Client: I want to understand the surface this nanobody covers on its target, a PqqD family protein from bacteria. Here are the two sequences, each numbered straight along its chain.
Target: MAERTQPNKICRPREDLGIERIEDDLLILDKRNQKVHQLNTTASVIWANIIAGQETDGIVREIVETFDISPEVASQDVTRIVDEFCALGLLENPAEHSNH
Starting nanobody: EVQLVESGGGLVQPGGSLRLSCAASGFTDTNYVMAWFRQAPGKEREGVSGIISRNGNTYYADSVKGRFTISSDNAKNTVYLQMNSLRPEDTAVYYCARFPLPDGGPSIYTTPLYWGKGTLVTVSS

In silico complex, binder last:
């Protein structure tokens, strides 16, 4: 079943990543770059929601509910962590999905 | 300087057993994971099992639970994978991996992933 691309949807994760869970944290295994990325609880929740195809607003709501923080703080955290995922090369570049 | 060396691979019939070993040398970390991954022909490398150095906790892929057992001998810096009830779909190159587990820190902690050379396991009649 094909998924639709939406304007506010976060980039797709790379398909060549390994995902493991150690205790409460996710581990992303990047064999191509020979790195492992250990995600704390907040980053793990954000990553899981990205994998599930959630949009940014949905992820922010999940973070607000899970961590009992303001929507503004949650939005800032989601933005920062998604940007970190992009900078580490774990997501496809959002600019490449722009139709400009 | 750091090194991971796998051994114990070979050819075995379905239902058989093999024990893999991974000897680690040159590492200075004190809290880490030692893990087994495998890569079958035409497939991505996937996690099989792992063990945490500090508390001995283990994890297993669903496809191997009840058949594979990971263990460690810290005095020899060696981890083992006991593979029982082997199936043709277990055929793969098995890789040992090690990575540190920091205590707290940033939202995302990135470290090198060290791999061994791999050892081939073939399960065939």
């Amino acid at each position: 079943m094909a998924e639709r691309t939406q304007p506010n949807k976060i980039c797709r994760p790379r398909e060549d990543l390994g995902i493991e869970r150690i205790e409460d944290d996710l581990l992303i295994l990047d064999k191509r770059n020979q790195k492992v990325h250990q995600l704390n609880t907040t980053a793990s929740v954000i990553w899981a929601n990205i994998i599930a195809g959630q949009e940014t607003d949905g992820i922010v709501r999940e973070i607000v509910e899970t961590f009992d923080i303001s929507p503004e703080v949650a939005s800032q955290d989601v933005t920062r962590i998604v940007d970190e995922f992009c900078a580490l090369g774990l997501l496809e570049n959002p600019a490449e999905h722009s139709n400009h | 300087e750091v090194q991971l060396v796998e051994s114990g691979g070979g050819l075995v019939q379905p239902g058989g057993s093999l024990r893999l070993s991974c000897a680690a040398s040159g590492f200075t970390d004190t809290n880490y994971v030692m893990a087994w991954f495998r890569q079958a022909p035409g497939k991505e490398r996937e996690g099989v099992s792992g063990i945490i150095s500090r508390n001995g906790n283990t994890y297993y892929a669903d496809s191997v639970k009840g058949r594979f057992t990971i263990s460690s001998d810290n005095a020899k810096n060696t981890v083992y994978l006991q593979m029982n009830s082997l199936r043709p779909e277990d055929t793969a190159v098995y890789y040992c991996a090690r990575f540190p587990l920091p205590d707290g820190g940033p939202s995302i902690y990135t470290t090198p992933l060290y791999w061994g050379k791999g050892t081939l396991v073939t399960v065939s009649s």

Consultant: The covered surface is one exposed edge of the target plus a nearby helical patch. Everything I say about it, contacts and outcomes alike, is computer prediction; no assay stands behind it. In the model, the binder's CDR3 runs alongside target residues 34 to 40, and the backbones of binder residues L113, T111, Y109 and S107 hydrogen-bond with the backbones of target Q34, V36, Q38 and N40. Between those, binder T110 reaches target K35 and H37, and binder I108 sits against E84, F85 and L88 on the target's helices. Binder F99 covers target L27 and V36, while CDR2 lies over the strand around target I22, with binder I52 and Y59 there. The target side is therefore mixed: greasy patches, polar strand residues, and charges such as K31, K35, R80 and E84.

Client: The starting design is our first parent sequence, then. Round one is S107H, in CDR3 beside target N40. What is its expected effect on binding?

Consultant: No real effect is expected, so the parent sequence stays. S107 pairs backbone to backbone with target N40, hydrogen-bonds to R80 and rests on I81. H107 keeps all of that and adds contacts with N40 and T42. Histidine is larger but still polar, which probably lets it keep the bond to R80; the extra contacts bring no predicted gain.

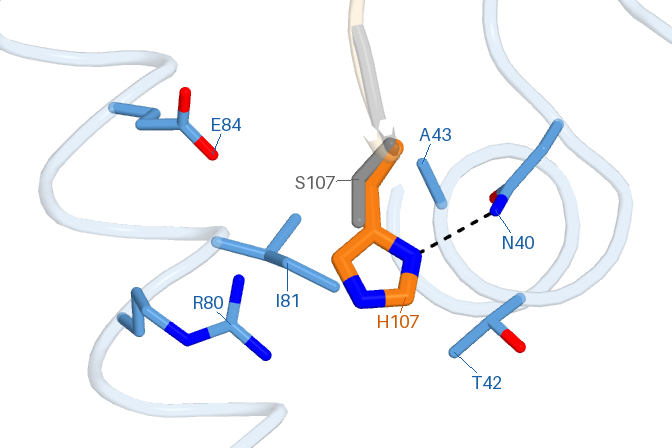
S107H, with the old serine in gray, the new histidine in orange and target residues N40, T42, A43, R80, I81 and E84 in blue. In every panel, a dashed line is a polar contact in that particular model; only those that persist from model to model count as bonds in the text.

Client: Next round, N57R in CDR2, near target E23. True or false: the binder is predicted to bind less well than the parent sequence?

Consultant: False; it is predicted to bind about as well, and the parent sequence stays. N57 only grazes target E23, and so does R57. Opposite charges could attract here, but the model shows no firm contact between them, which may be why nothing shifts.

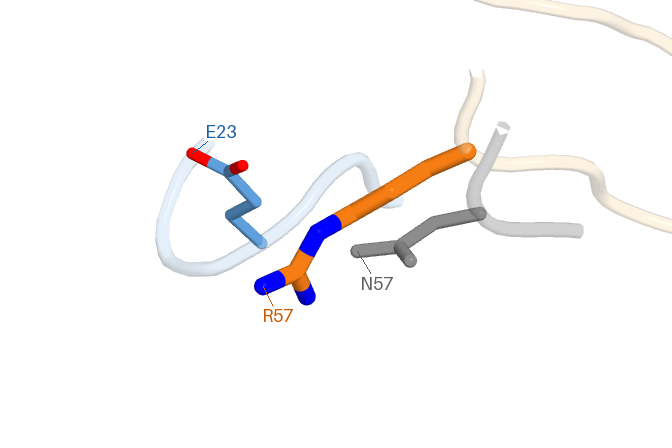
N57R beside target residue E23.

Client: Back to position 107 with S107L. Does that swap leave predicted binding intact?

Consultant: No, it is predicted to impair binding, so the parent sequence is kept. L107 retains the backbone pairing with target N40 and the contact with I81, and V33 elsewhere in the binder now touches I22. What disappears is the hydrogen bond to target R80. Leucine's side chain cannot form one, whereas serine's and histidine's can, and that is a plausible reason for the loss.

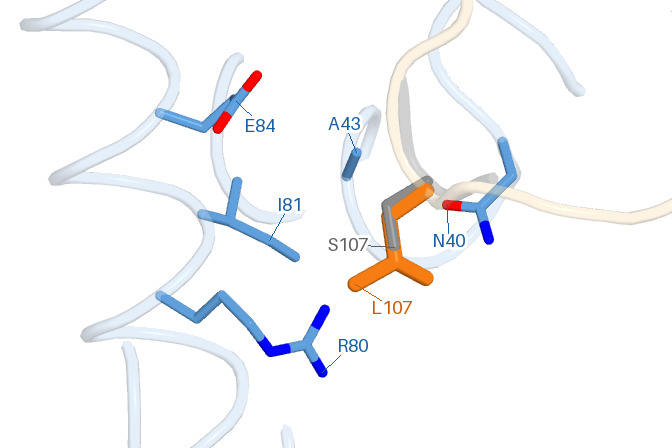
S107L with target residues N40, A43, R80, I81 and E84.

Client: The next round is T110E, in the part of CDR3 facing target K35 and H37. Is it expected to raise or reduce binding relative to the parent sequence?

Consultant: It is expected to reduce it, and by a lot; the parent sequence stands. T110 lies against target K35 and H37 and hydrogen-bonds to H37. For E110 the model finds no placement it trusts, so the new contacts are unknown. A negative charge near K35 might have looked attractive, but it evidently doesn't rescue the prediction.

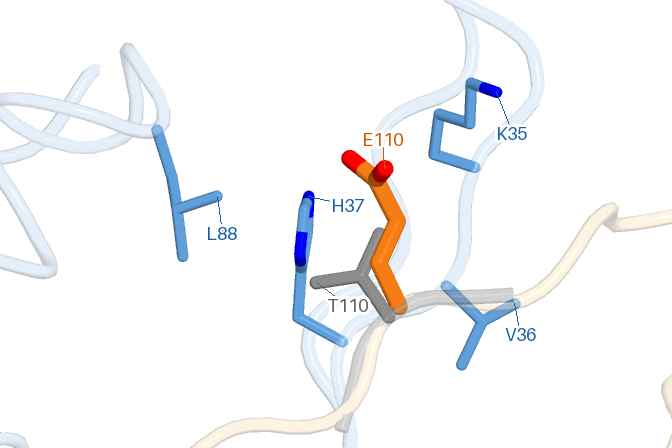
T110E with target residues K35, V36, H37 and L88.

Client: F99Y, then, in CDR3 over target L27 and V36. What effect on binding is expected?

Consultant: Essentially none, so the parent sequence remains. Y99 covers target L27 and V36 just as F99 does. Both side chains are aromatic and similar in size, so tyrosine can probably fill the same role despite its added hydroxyl.

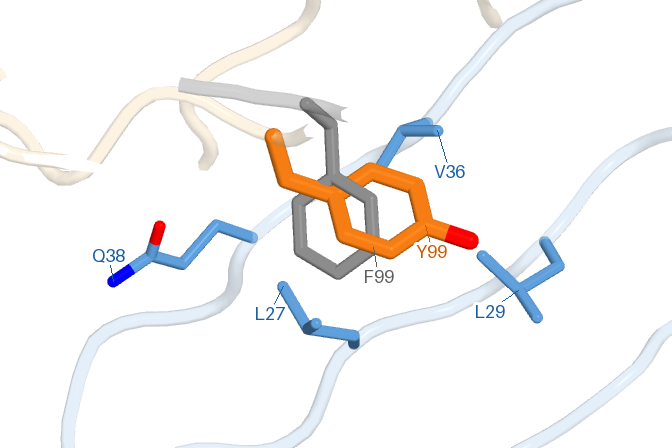
F99Y with target residues L27, L29, V36 and Q38.

Client: Two positions along, L101N. True or false: this binder is predicted to fall behind the parent sequence in binding?

Consultant: True; it is predicted to bind far less well, and the parent sequence is retained. L101 makes only light contact with target I22 and Q38, so the lost contacts alone don't account for so large a drop. N101 has no reliable modelled position either. Trading a greasy side chain for a polar one may be part of the trouble, but that is a guess.

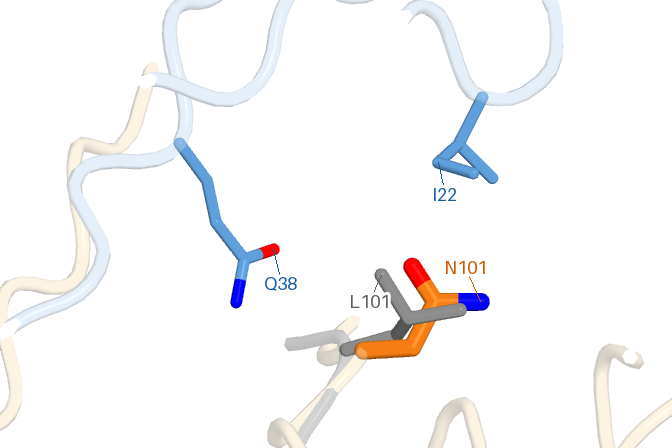
L101N, laid onto the earlier design's pose, with target residues I22 and Q38.

Client: Now P102S, next door and facing target Q38. Does it leave predicted binding intact?

Consultant: Yes, and it is predicted to improve it by a wide margin, so the design carrying P102S becomes the parent sequence. P102 rests its side chain on target Q38. S102 gives that up, and its backbone hydrogen-bonds to Q38 instead. Proline's ring restrains its own backbone, so serine probably leaves this stretch freer to make that bond.

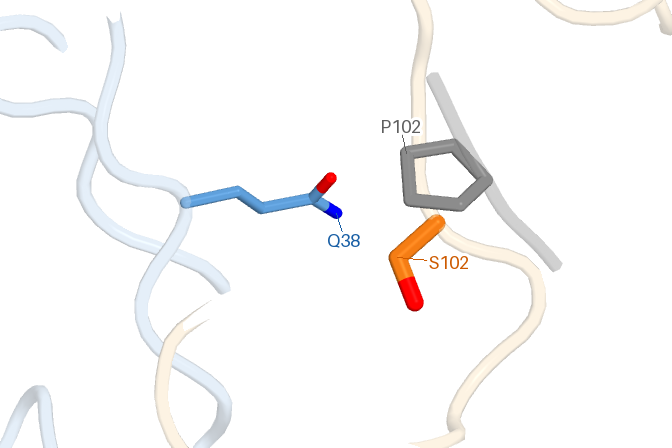
P102S with target residue Q38.

Client: On that new parent sequence, F99L. Is it predicted to raise or reduce binding?

Consultant: Neither; binding is predicted to stay about level, and the parent sequence is unchanged. F99 covers target L27 and V36. L99 keeps L27 but lets go of V36, while the neighbouring L101 now leans on L27. Leucine is smaller but still greasy, and the help from L101 may offset the lost contact.

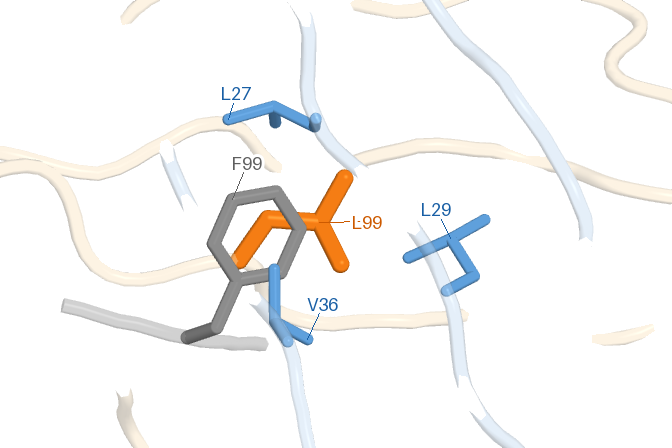
F99L with target residues L27, L29 and V36.

Client: What is the expected effect of T110P, at the position facing target K35 and H37?

Consultant: It is expected to diminish binding, so the parent sequence holds. T110 lies on K35 and H37 and hydrogen-bonds to H37; P110 merely brushes V36 and H37. Proline's side chain has no hydroxyl, so it cannot replace threonine's bond to H37, which probably contributes to the decline.

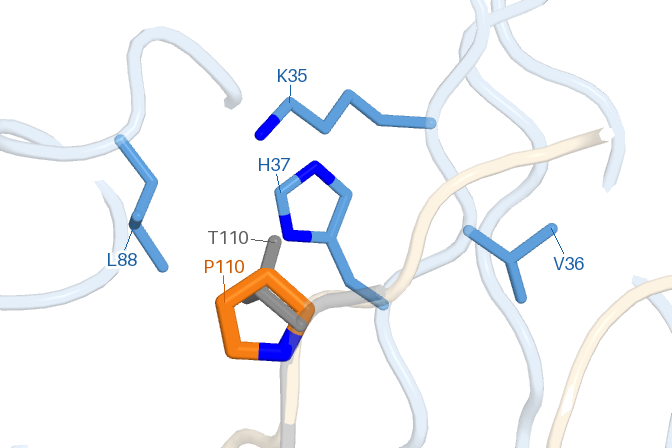
T110P with target residues K35, V36, H37 and L88.

Client: F99Y comes up again, this time alongside S102. True or false: the binder is predicted to bind less well than the parent sequence?

Consultant: True, it is predicted to bind less well here, and the parent sequence stays. Y99 still covers target L27 and V36 and even adds L29, so the contacts don't explain the decline. The same swap was level on the starting design, which makes the verdict on tyrosine dependent on its surroundings.

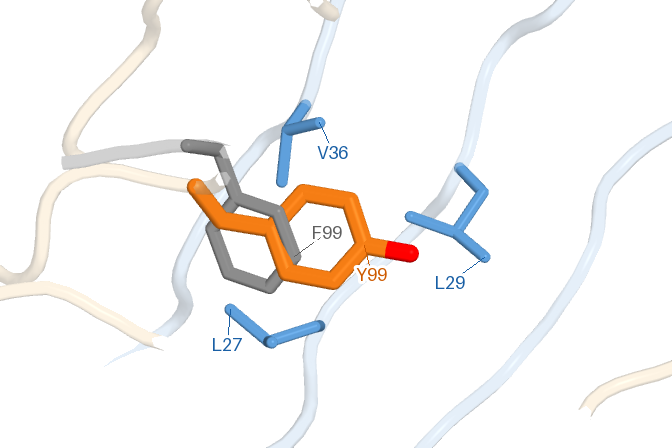
F99Y on the parent sequence with P102S, with target residues L27, L29 and V36.

Client: N57R also returns on this parent sequence. Does it leave predicted binding intact?

Consultant: Yes, essentially untouched by the prediction, and the parent sequence is kept. N57 only grazes target E23, while R57 now lies against it. The opposite charges suit each other, yet the closer contact earns no predicted gain, perhaps because the site matters little.

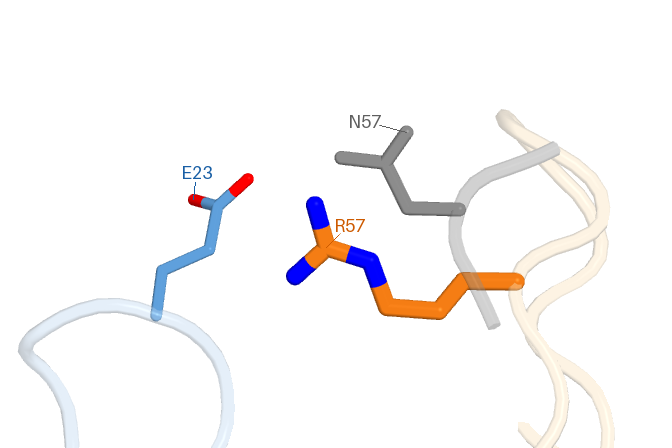
N57R on the parent sequence with P102S, beside target residue E23.

Client: L113F is next, towards the end of CDR3 and beside target Q34. Would you expect stronger or weaker binding than the parent sequence gives?

Consultant: Weaker binding is expected, so the parent sequence remains. L113 pairs backbone to backbone with target Q34 and covers Q34, K35 and V36. F113 keeps the pairing and V36 and gains L29, but its side chain leaves Q34 and K35. Phenylalanine is bulkier, and probably sits less comfortably here than leucine.

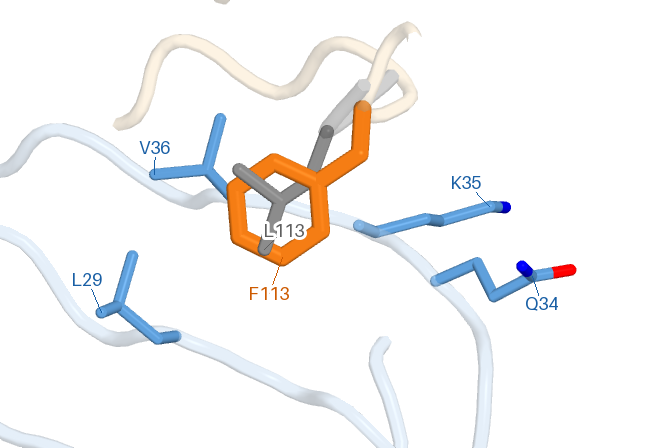
L113F with target residues L29, Q34, K35 and V36.

Client: Over on the helical patch, I108K. What effect on binding is expected?

Consultant: A severe loss is expected, and the parent sequence stays. I108 nestles against target E84, F85 and L88. K108 has no dependable modelled position. Lysine could in principle attract E84, but a charged side chain is a poor match for the greasy F85 and L88, which may be what counts.

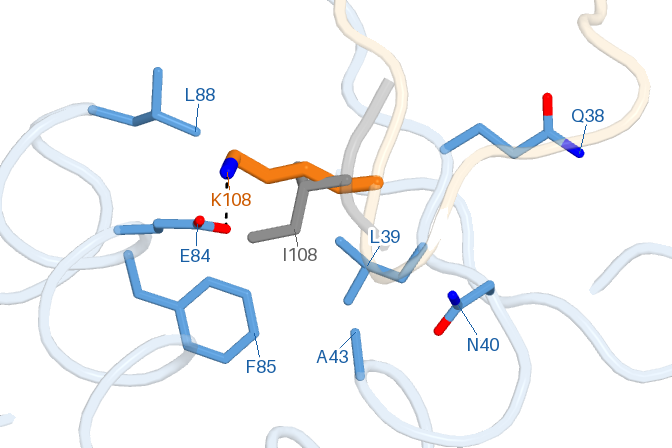
I108K with target residues Q38, L39, N40, A43, E84, F85 and L88.

Client: In CDR2, I52N, over target I22 and E23. True or false: it is predicted to fall short of the parent sequence in binding?

Consultant: True, it is predicted to bind less well, so the parent sequence is retained. I52 covers both residues; N52 just grazes E23 and loses I22. Binder L113 also loses its contact with target K35. Asparagine is polar and offers I22 little, which is the likeliest reason.

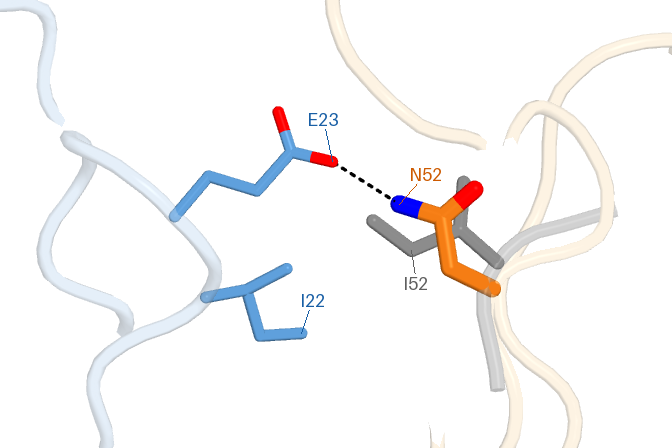
I52N with target residues I22 and E23.

Client: T111I, then, in the CDR3 stretch paired with target V36. Does it leave predicted binding intact?

Consultant: No, it is predicted to impair binding badly, and the parent sequence stands. T111 and I111 both keep the backbone pairing with V36, and no side-chain contact is listed for either, so the contacts don't explain the result. Isoleucine is bulkier and greasier than threonine, and one of those traits may be unwelcome.

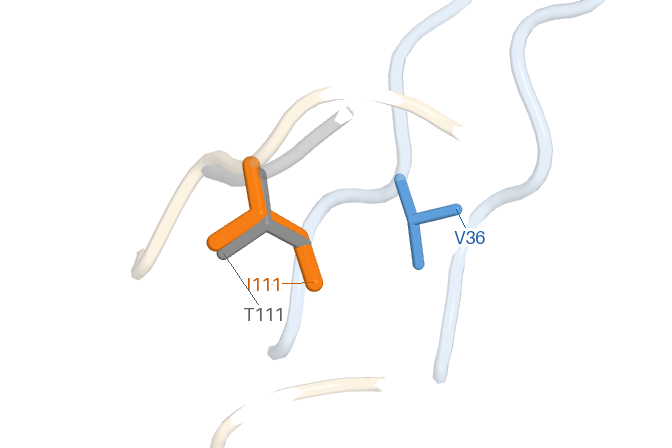
T111I with target residue V36.

Client: At the same position, T111S. Is that predicted to raise or reduce binding relative to the parent sequence?

Consultant: It is predicted to raise it, so the parent sequence now carries T111S as well as P102S. The listed contact is again unchanged: S111 pairs with target V36 through its backbone, as T111 does. Serine is smaller and still polar, so the position may simply favor a compact side chain.

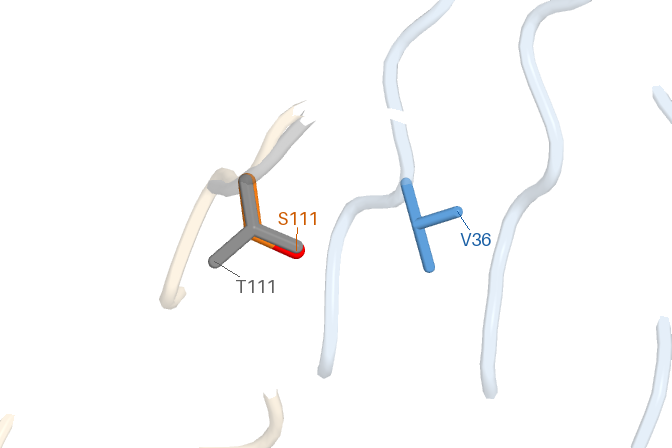
T111S with target residue V36.

Client: With that in place, N57K. What is its expected effect on binding?

Consultant: No effect to speak of is expected, and the parent sequence stays. In this parent, N57 hydrogen-bonds to target E23; K57 only skims it. Lysine's opposite charge may make up for the lost bond, or the site may matter little.

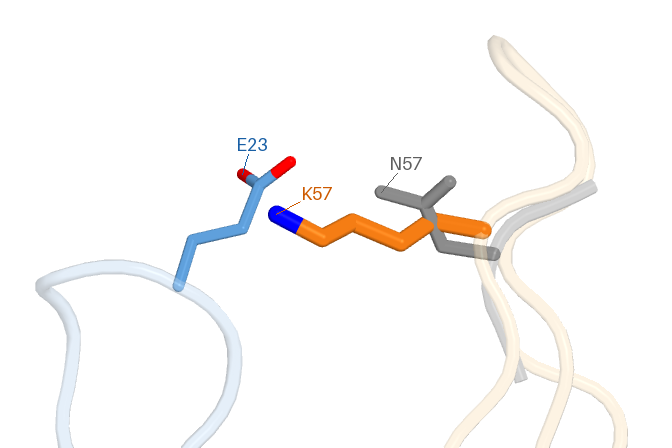
N57K beside target residue E23.

Client: Next, Y109R in CDR3, where the backbone pairs with target Q38. True or false: the binder is predicted to bind less well than the parent sequence?

Consultant: True, weaker binding is predicted, and the parent sequence is kept. Y109 and R109 both hold the backbone pairing with Q38, and the contacts offer no explanation. The swap does replace an aromatic side chain with a charged one, which may suit the surroundings less.

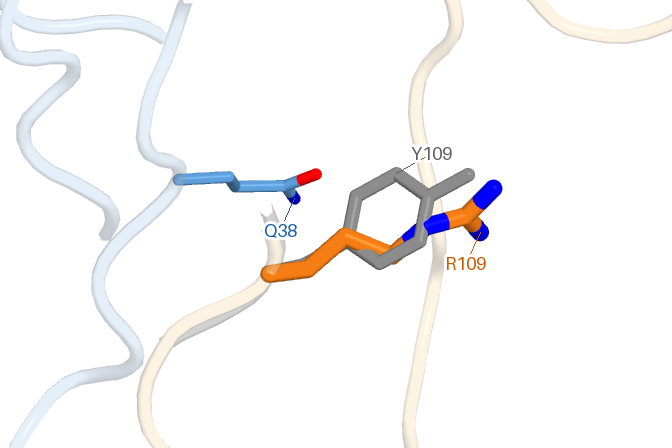
Y109R with target residue Q38.

Client: And T110P, now that S111 sits beside it. Does it leave predicted binding intact?

Consultant: No, it is again predicted to impair binding, so the parent sequence stays. T110 lies on target K35 and H37 and hydrogen-bonds to H37, while P110 only skims V36, H37 and L88. The missing hydroxyl remains the simplest reading.

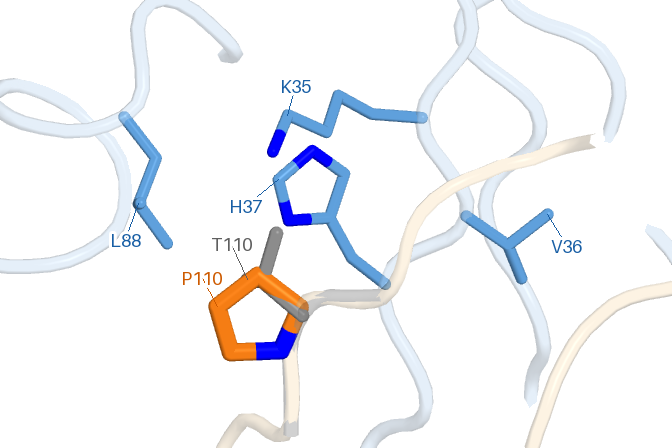
T110P on the parent sequence with P102S/T111S, with target residues K35, V36, H37 and L88.

Client: That was the last round. Which design comes out on top?

Consultant: The one carrying P102S/T111S, predicted to bind far better than the starting design.
Final nanobody: EVQLVESGGGLVQPGGSLRLSCAASGFTDTNYVMAWFRQAPGKEREGVSGIISRNGNTYYADSVKGRFTISSDNAKNTVYLQMNSLRPEDTAVYYCARFPLSDGGPSIYTSPLYWGKGTLVTVSS

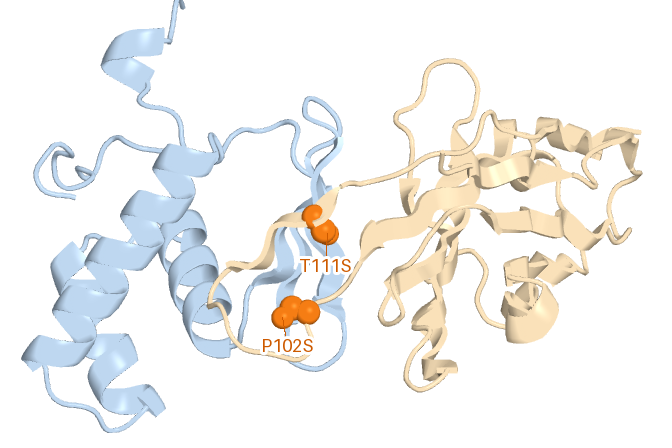
The whole final complex, target in pale blue and binder in pale orange, with the side chains that differ from the start as orange spheres.

Client: So what does this target want from a binder?

Consultant: The predictions favor a CDR3 that pairs its backbone with target residues 34 to 40, with side chains chosen position by position. At 102, serine is favored over proline, and the backbone bond to Q38 is the likely benefit. At 111, small and polar is favored: serine over threonine, with isoleucine to be avoided. At 110, keep threonine for K35 and H37; glutamate and proline both lose out in the predictions.

The greasy contacts seem to need greasy side chains. Isoleucine suits 108, against F85 and L88, and 52, over I22; lysine at the first and asparagine at the second are predicted to cost binding. Leucine is preferred to phenylalanine at 113 and to asparagine at 101, though the reason at 101 is unclear. Position 99 accepts phenylalanine or leucine over L27, with tyrosine less dependable.

At 107, near R80, a polar serine or histidine is favored over leucine. At 109, tyrosine is favored over arginine, for reasons the contacts don't show. Position 57, by E23, is forgiving: asparagine, arginine and lysine come out level, so it is a poor place to look for gains. The broader caution is that keeping a backbone bond isn't enough: several swaps keep theirs and are still predicted to bind less well.